Mutating a minibinder against SecD

The target is the preprotein translocase subunit SecD from Alcaligenaceae.

Target sequence: MKRTLFFPALIATAVLLAGCETTAPAQKAAAANNATVAAAQPAASQQAQATQVFFRLAQTESAEGLSELQLSDGSLWVLPQPVLSRADLASVEPLQTKQGQALVRFGFNQEGARKLSELSRRYQGKLMVVTIADNLVAVPRISEPLTQGAMVVSVASSEQAMAIARAVAGPGSNTQ

Starting binder: QSAEEIKKDLKELAKEIKERLEKIKDPEERKKLIKEVDEKYEEFEKKLPKYSEDEYPDFMFFFLAVMYKILSKYQ

The two are predicted to dock like this:
């Protein structure tokens, strides 16, 4: 099942620096979310919900067992079962380069770091599709083993980086 | 990465998949799927000498895809 993700953001690496932040009406999506507010939700939905985070391996060539992920500039072929998830994370931090590029650092707990080290060794050259709340965030390439227990990815904007970190951290982080 | 490390990786992944298959309640289905894992493990182990070291990530990715396909048959 292809969730056509509208964060061509990854891609974002290039495209989204443009004014999507201002015209997008990502604000419209956000406004729609606000308008249909969870506050109107039945009681069962008022508890804090953990935002889903999934990491899936992928490549550019089709093969049996892979699902197509349609992007604006082509397709990726993704293993449907995640290799890492929210349970493997210890932290998510927004970062910025000196040139102003927006990044997100995923810090892994002990088990997640062990898995990441093995995956990045075994599958060098493959892509990692990162989704948060079913939205595509980034598609980094595994260029070398990742033994420091962290993965850093580029995102479209500092606003997106902060939203990602806030969404994964969960409720209670924004008093004041 | 050496061929010996890849052989170890194949074995470890097959073991992980079989541990998940052990949770299947129907003993006939469980036995069948575990047999498929063992057969694919042997098939890939025999193929490994045909691959060069720069192809090992693709080789392991193909094996993982096959393992996940076997898991998807479980319902």
């Amino acid at each position: 099942m292809k969730r056509t993700l509208f964060f061509p953001a990854l891609i974002a690496t290039a495209v989204l620096l443009a004014g999507c932040e201002t015209t997008a009406p990502a604000q419209k999506a956000a406004a729609a979310n606000n308008a249909t507010v969870a506050a109107a939700q039945p009681a069962a939905s008022q508890q804090a919900q953990a935002t889903q985070v999934f990491f899936r391996l992928a490549q550019t060539e089709s093969a049996e067992g892979l699902s197509e992920l349609q992007l604006s500039d082509g397709s990726l072929w993704v293993l449907p079962q995640p290799v890492l998830s929210r349970a493997d994370l210890a932290s998510v931090e927004p970062l910025q380069t000196k040139q102003g590029q927006a990044l997100v650092r995923f810090g892994f707990n002990q088990e997640g770091a062990r898995k990441l080290s093995e995956l990045s060794r075994r599958y060098q050259g493959k892509l990692m599709v990162v989704t948060i709340a079913d939205n595509l965030v980034a598609v980094p390439r595994i260029s070398e083993p990742l033994t420091q227990g962290a993965m850093v990815v580029s995102v479209a904007s500092s606003e997106q980086a902060m939203a990602i970190a806030r969404a994964v951290a969960g409720p209670g982080s924004n008093t004041q | 990465q050496s061929a010996e490390e890849i052989k170890k990786d194949l074995k470890e992944l097959a073991k992980e998949i079989k541990e998940r298959l052990e949770k299947i309640k129907d003993p006939e289905e469980r036995k069948k799927l575990i047999k498929e894992v063992d057969e694919k493990y042997e098939e890939f182990e025999k193929k490994l000498p045909k691959y060069s070291e720069d192809e090992y990530p693709d080789f392991m990715f193909f094996f993982l895809a096959v393992m996940y396909k076997i898991l998807s048959k479980y319902q």

All structures and effects here come from comparing predicted interfaces, and none has been measured.

With M60→Q, L64→M and Y68→N installed, the first mutant is predicted to be a far poorer binder. In the starting design, our initial template, these third-helix residues cover a largely hydrophobic patch: M60 and L64 rest on target Y123, and L64 and Y68 on target L79. The mutant has no reliable docked position, perhaps because small amides cover that patch poorly.

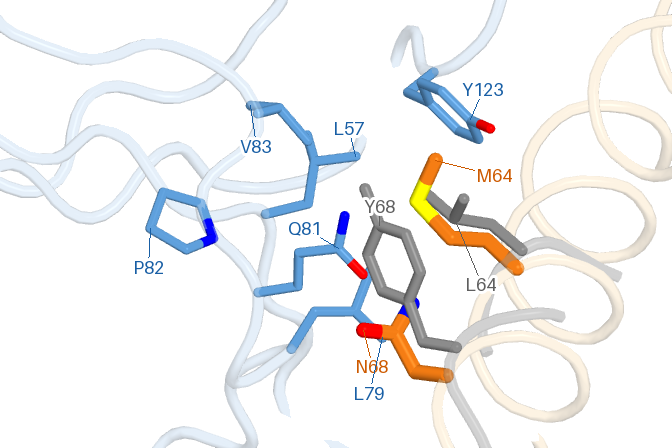
L64→M and Y68→N near target L79, Q81 and Y123, with old side chains gray, new ones orange and target residues blue. The close-ups each come from a single predicted structure, whose polar contacts are dashed; the discussion ignores those that don't recur across predictions.

For E5→A with D58→R, the predicted change in binding is a large decrease. Binder E5, in the first helix, forms a salt bridge with target R121, and binder D58, in the third, forms one with target K126. Alanine cannot pair with a charge, and arginine would be expected to repel the lysine, though the mutant's placement is too uncertain to check.

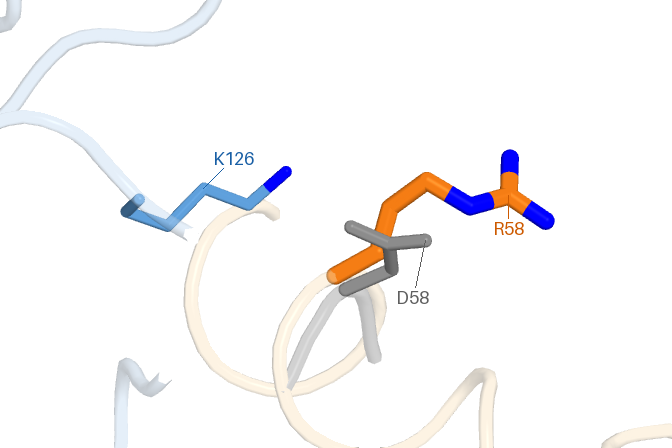
D58→R beside target K126.

After P57→N and Y68→F, modelled binding moves sharply downward. The phenylalanine keeps the tyrosine's contacts with target L79 and Q81 and adds V83. The asparagine gives up the proline's packing on target Y123, touching Q124 and hydrogen bonding to the backbone of R121 and R122 instead. Meanwhile, salt bridges from binder E5 to target R121 and binder D9 to target R122 disappear, which may outweigh the new bonds.

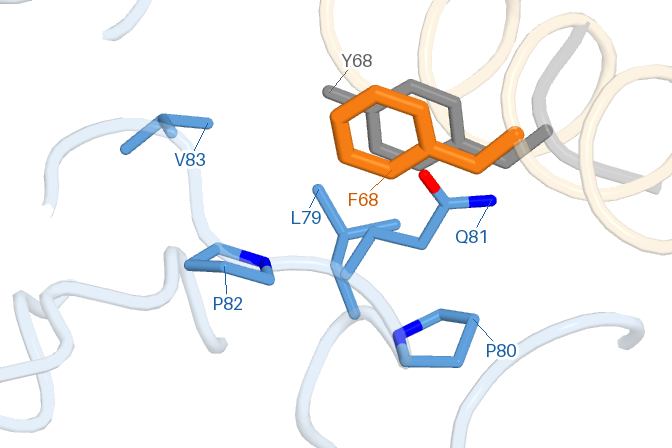
Y68→F near target L79, Q81 and V83.

The computed affinity of the R20→N, A65→I mutant improves on the template. Binder A65, in the third helix, only grazes the target, whereas isoleucine reaches G65 and L66 in a target loop. In the first helix, binder R20 loses just a faint contact with target Q81. The added hydrophobic packing is the likelier cause, although the mutations are not tested separately. This mutant becomes the template.

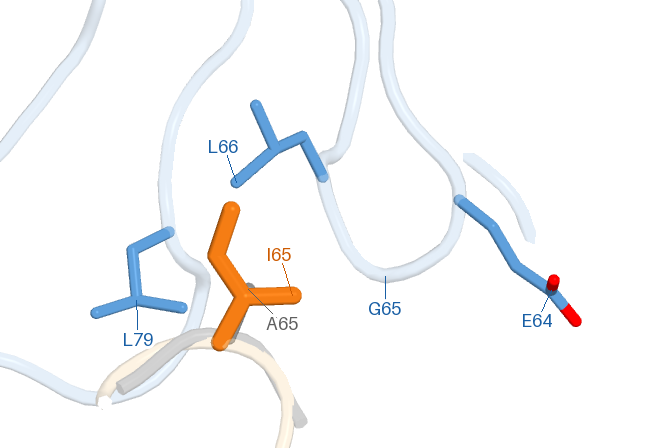
A65→I near target E64, G65, L66 and L79.

With P57→V, L64→F and K69→N, the predicted complex seems much more loosely bound. In the template, binder P57 lies against target Y123 and Q124, binder L64 against target L79 and Y123, and binder K69 pairs with target E64. These sites along the third helix all change together and no dependable pose emerges, so the loss cannot be pinned on any one.

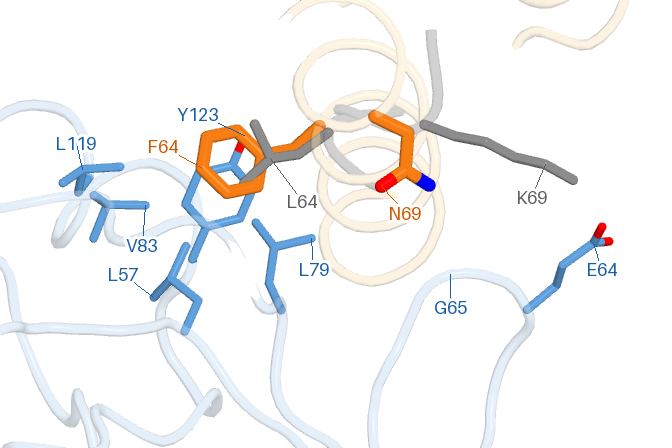
L64→F and K69→N near target E64, L79 and Y123.

Pairing Y41→K with P57→A gives a large predicted loss relative to the template. Binder position 41, in the second helix, stays off the target. The alanine still touches target Y123, but trades Q124 for K126, and the binder shifts: its Y56 and M60 now lean on target R122, while its D9 stops packing there. Proline's rigid ring may help set the docking position, though losing Y41 could also disturb the binder's fold.

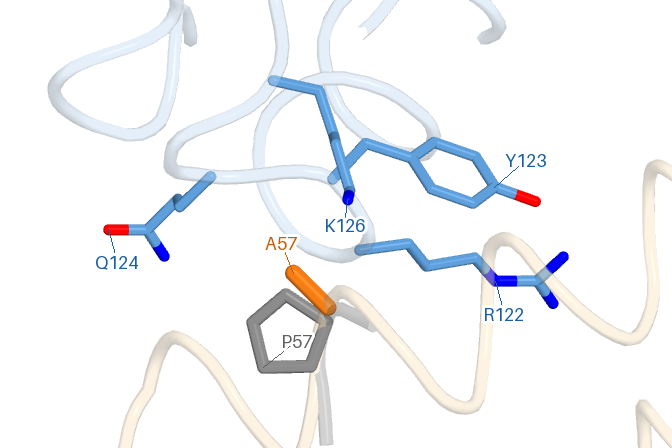
P57→A near target Y123, Q124 and K126.

A mutant carrying D9→Q, P57→N and Y68→H is expected to prove a far weaker binder. D9, in the binder's first helix, forms salt bridges with target R121 and R122, which neutral glutamine cannot do. The other mutations put more polar groups where the binder packs on target Y123 and L79. Any of these could matter, as the model cannot place the mutant with confidence.

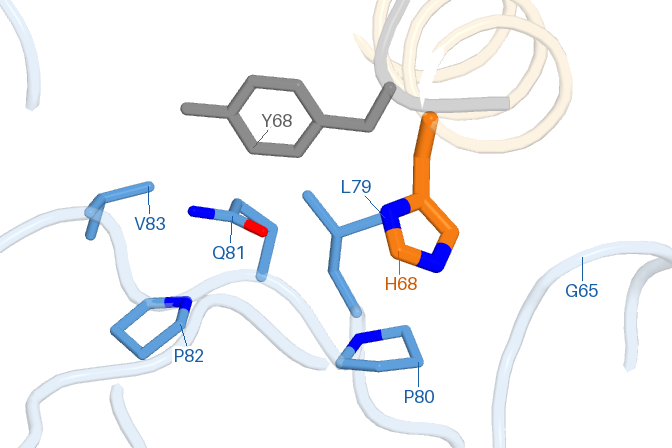
Y68→H near target L79, Q81 and V83.

For F61→W with K69→S, the forecast is a steep decrease in binding. Binder F61 sits at the heart of the interface, among target L57, A58, Q59, L66, L79, Y123 and K126. Tryptophan gains a hydrogen bond to Q59 but loses L66 and L79, suggesting that the larger ring fits differently. Serine drops the salt bridge to target E64 with nothing in its place, and binder P57 also slips off target Y123.

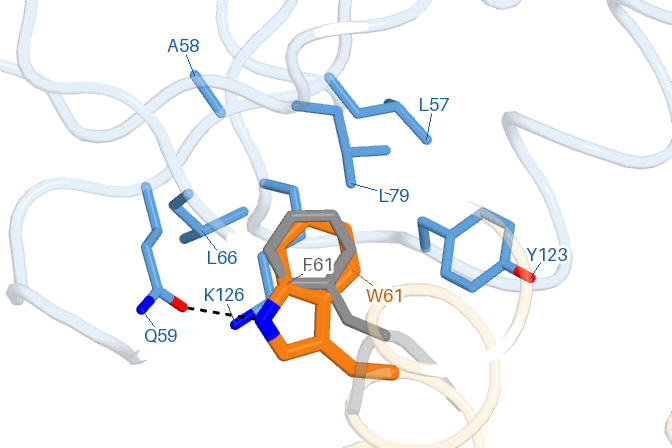
F61→W among target L57, Q59, L66, L79, Y123 and K126.

Following D58→W and Y68→I, binding in the model falls a long way. Tryptophan removes the charge that pairs with target K126, and isoleucine replaces the broad ring lying on target L79 and Q81. Both are plausible costs, but there is no trustworthy pose in which to tell them apart.

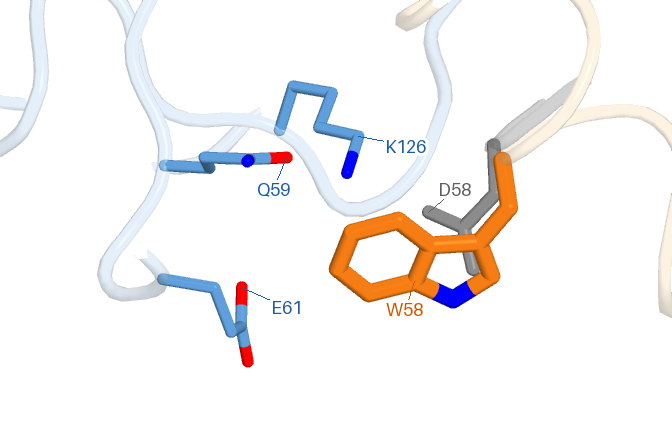
D58→W near target Q59, E61 and K126, with the mutant overlaid on the template's pose.

In silico, the E45→L, F62→K, K69→M mutant has higher affinity than the template. Binder positions 45 and 62 make no lasting target contact before or after. At 69, methionine exchanges the salt bridge to target E64 for packing on target E64 and G65. Exposed salt bridges are often worth little, so a nonpolar chain lying along this loop may do more, though the other mutations could help indirectly. All three pass into the new template.

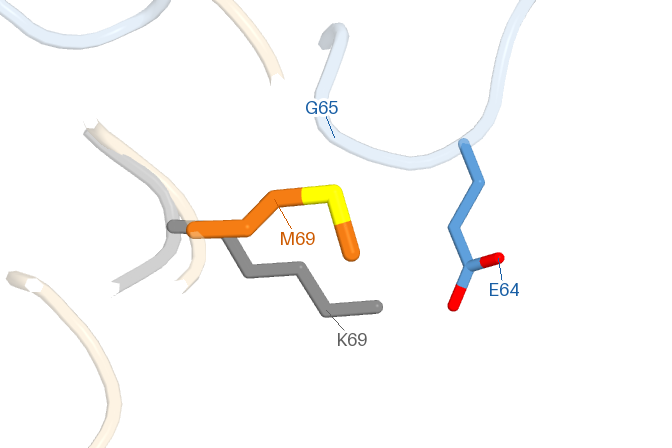
K69→M beside target E64 and G65.

With Q1→P, L13→M and P57→S, the modelled complex seems less tightly bound. Binder Q1, at the start of the chain, loses its hydrogen bond to the backbone of target R121. Methionine at 13 turns a glancing contact into packing on target R122, and serine at 57 stays on target Y123 while hydrogen bonding to the backbone of Q124. Binder Y56 also gains contacts, so the contacts alone do not readily explain the decline.

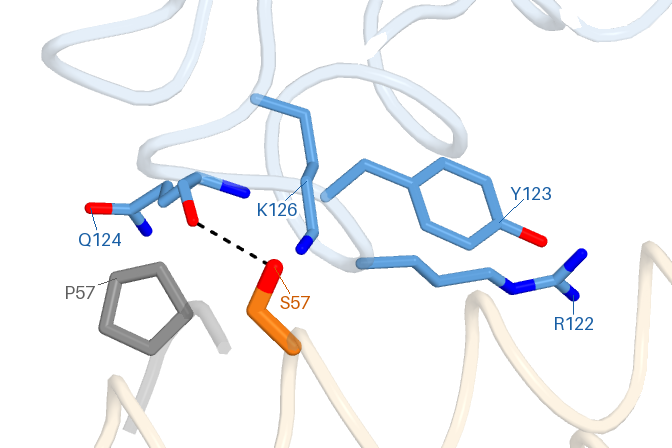
P57→S near target R122, Y123 and Q124.

Combining F61→K, L64→F and Y68→W results in a heavy loss of predicted binding. Lysine brings a positive charge into the mostly hydrophobic site that binder F61 fills, close to target K126, and the other mutations add bulk over target L79. Burying a charge and crowding the surface are both likely problems, but the mutant finds no convincing position.

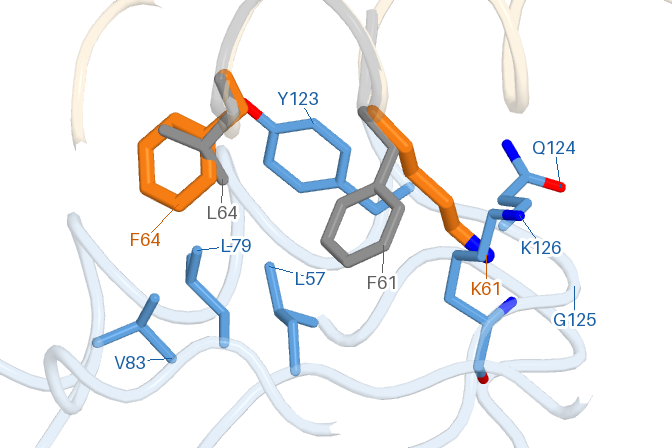
F61→K and L64→F near target L79, Y123 and K126, with the mutant overlaid on the template's pose.

Given E12→L, L64→N and Y68→Q, the binder is predicted to be greatly inferior. Leucine at 12, in the first helix, escapes the like charge of target E118 but forfeits a salt bridge to target R122. Asparagine at 64 hydrogen bonds to target Y123 instead of packing on it and L79, while glutamine at 68 still touches target L79 and Q81. The binder shifts, and the polar replacements seem a poor exchange for hydrophobic cover.

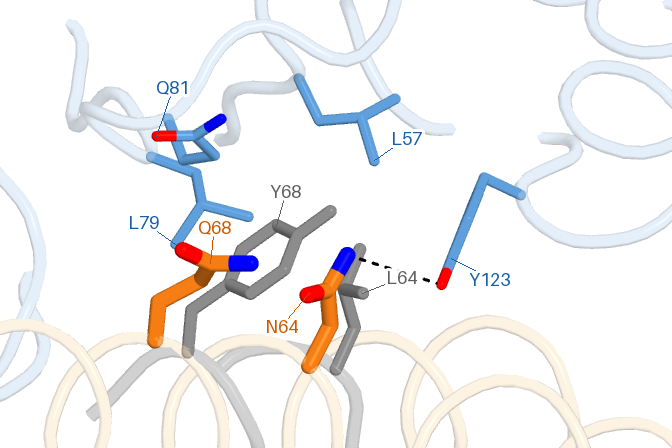
L64→N and Y68→Q near target L79, Q81 and Y123.

The computed effect of K25→E, P57→S and I65→T is a large decrease in binding. Binder position 25 lies in a loop and stays clear of the target. Serine at 57 behaves as it did before, while threonine at 65 keeps target G65 but swaps L66 for L79. Binder Q1 and D9 also lose some of their hold on target R121 and R122. The drop is deeper than in the earlier P57→S mutant, hinting that isoleucine at 65 matters, although the accompanying mutations differ.

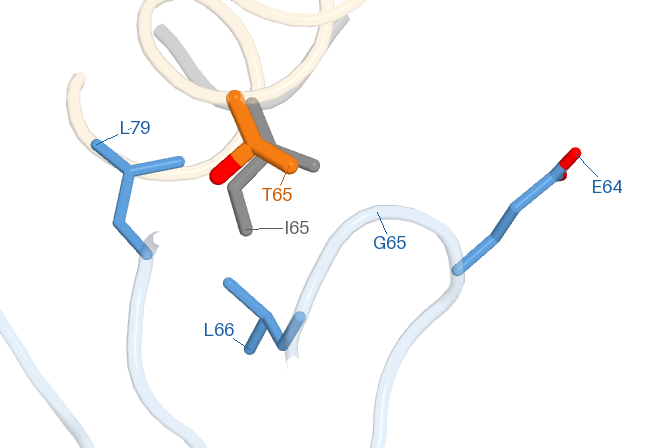
I65→T near target G65, L66 and L79.

After Q1→D and M69→R, predicted binding moves downward. Aspartate loses the hydrogen bond from binder Q1 to the backbone of target R121. Arginine might be expected to restore a salt bridge with target E64, but it bonds to that residue's backbone instead and gives up the methionine's packing. Either loss could account for the result.

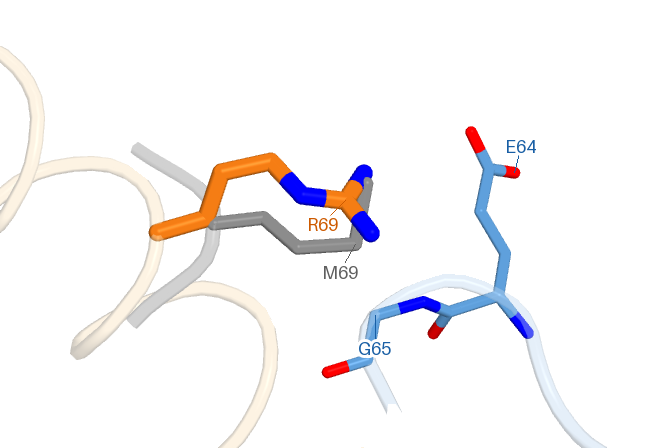
M69→R beside target E64 and G65.

The modelled affinity of the E5→R, I65→M mutant declines relative to the template. Binder E5 has no stable target contact in this template, and arginine gains a salt bridge to target E118 while sitting against the like charge of target R121. Methionine at 65 reaches target A63, L66 and L79 but leaves G65, as does binder M69. Charge repulsion or a looser fit on this loop may be responsible.

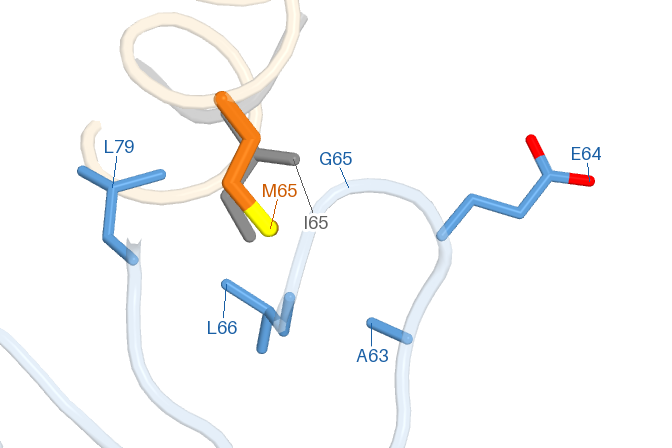
I65→M near target A63, G65, L66 and L79.

With D58→W and F61→W, the complex is predicted to be far more weakly bound. The pair removes the salt bridge to target K126 and enlarges the binder's central ring, and the docking becomes unreliable. Each mutation has already appeared in another poorly rated mutant, though neither is tested alone.

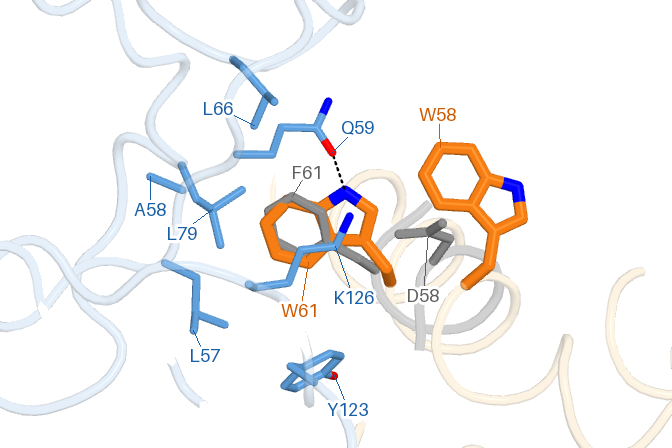
D58→W and F61→W near target Q59, L66, L79, Y123 and K126.

The best design overall carries R20→N, E45→L, F62→K, A65→I and K69→M. It is predicted to bind far better than the start, with a confidently modelled interface.

Final binder: QSAEEIKKDLKELAKEIKENLEKIKDPEERKKLIKEVDEKYEEFLKKLPKYSEDEYPDFMFKFLIVMYMILSKYQ

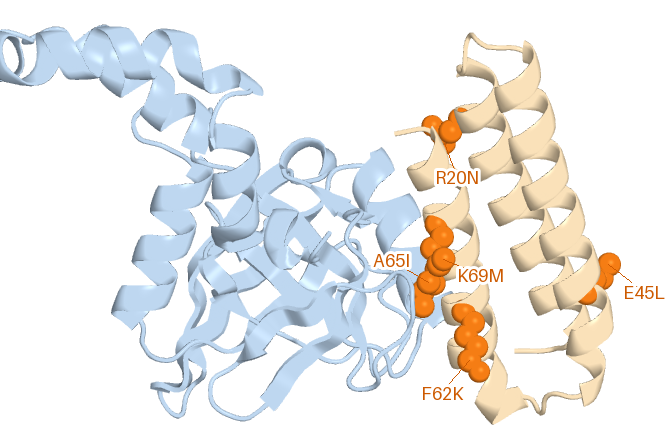
The final complex, with the target pale blue, the binder pale orange and side chains that differ from the start shown as orange spheres.

For this target, the predictions favor a hydrophobic helix face laid across target L79 and Y123. On the binder, that means phenylalanine at the central position 61, supported by proline at 57, methionine at 60, leucine at 64 and tyrosine at 68. Isoleucine at 65 and methionine at 69 extend that face onto the target loop from E64 to L66. Around the edge, the predictions favor acidic binder residues: D9 for target R121 and R122, E12 for target R122, and D58 for target K126. Binder Q1 adds a hydrogen bond to the target backbone.

Since the mutations always come in groups, each preference is an inference. Still, the predictions argue against replacing the proline, removing those acidic partners, or putting polar, charged or bulkier side chains at 61, 64 and 68. New hydrogen bonds repeatedly fail to rescue such mutants, whereas both predicted gains leave the centre intact and add nonpolar packing at its rim.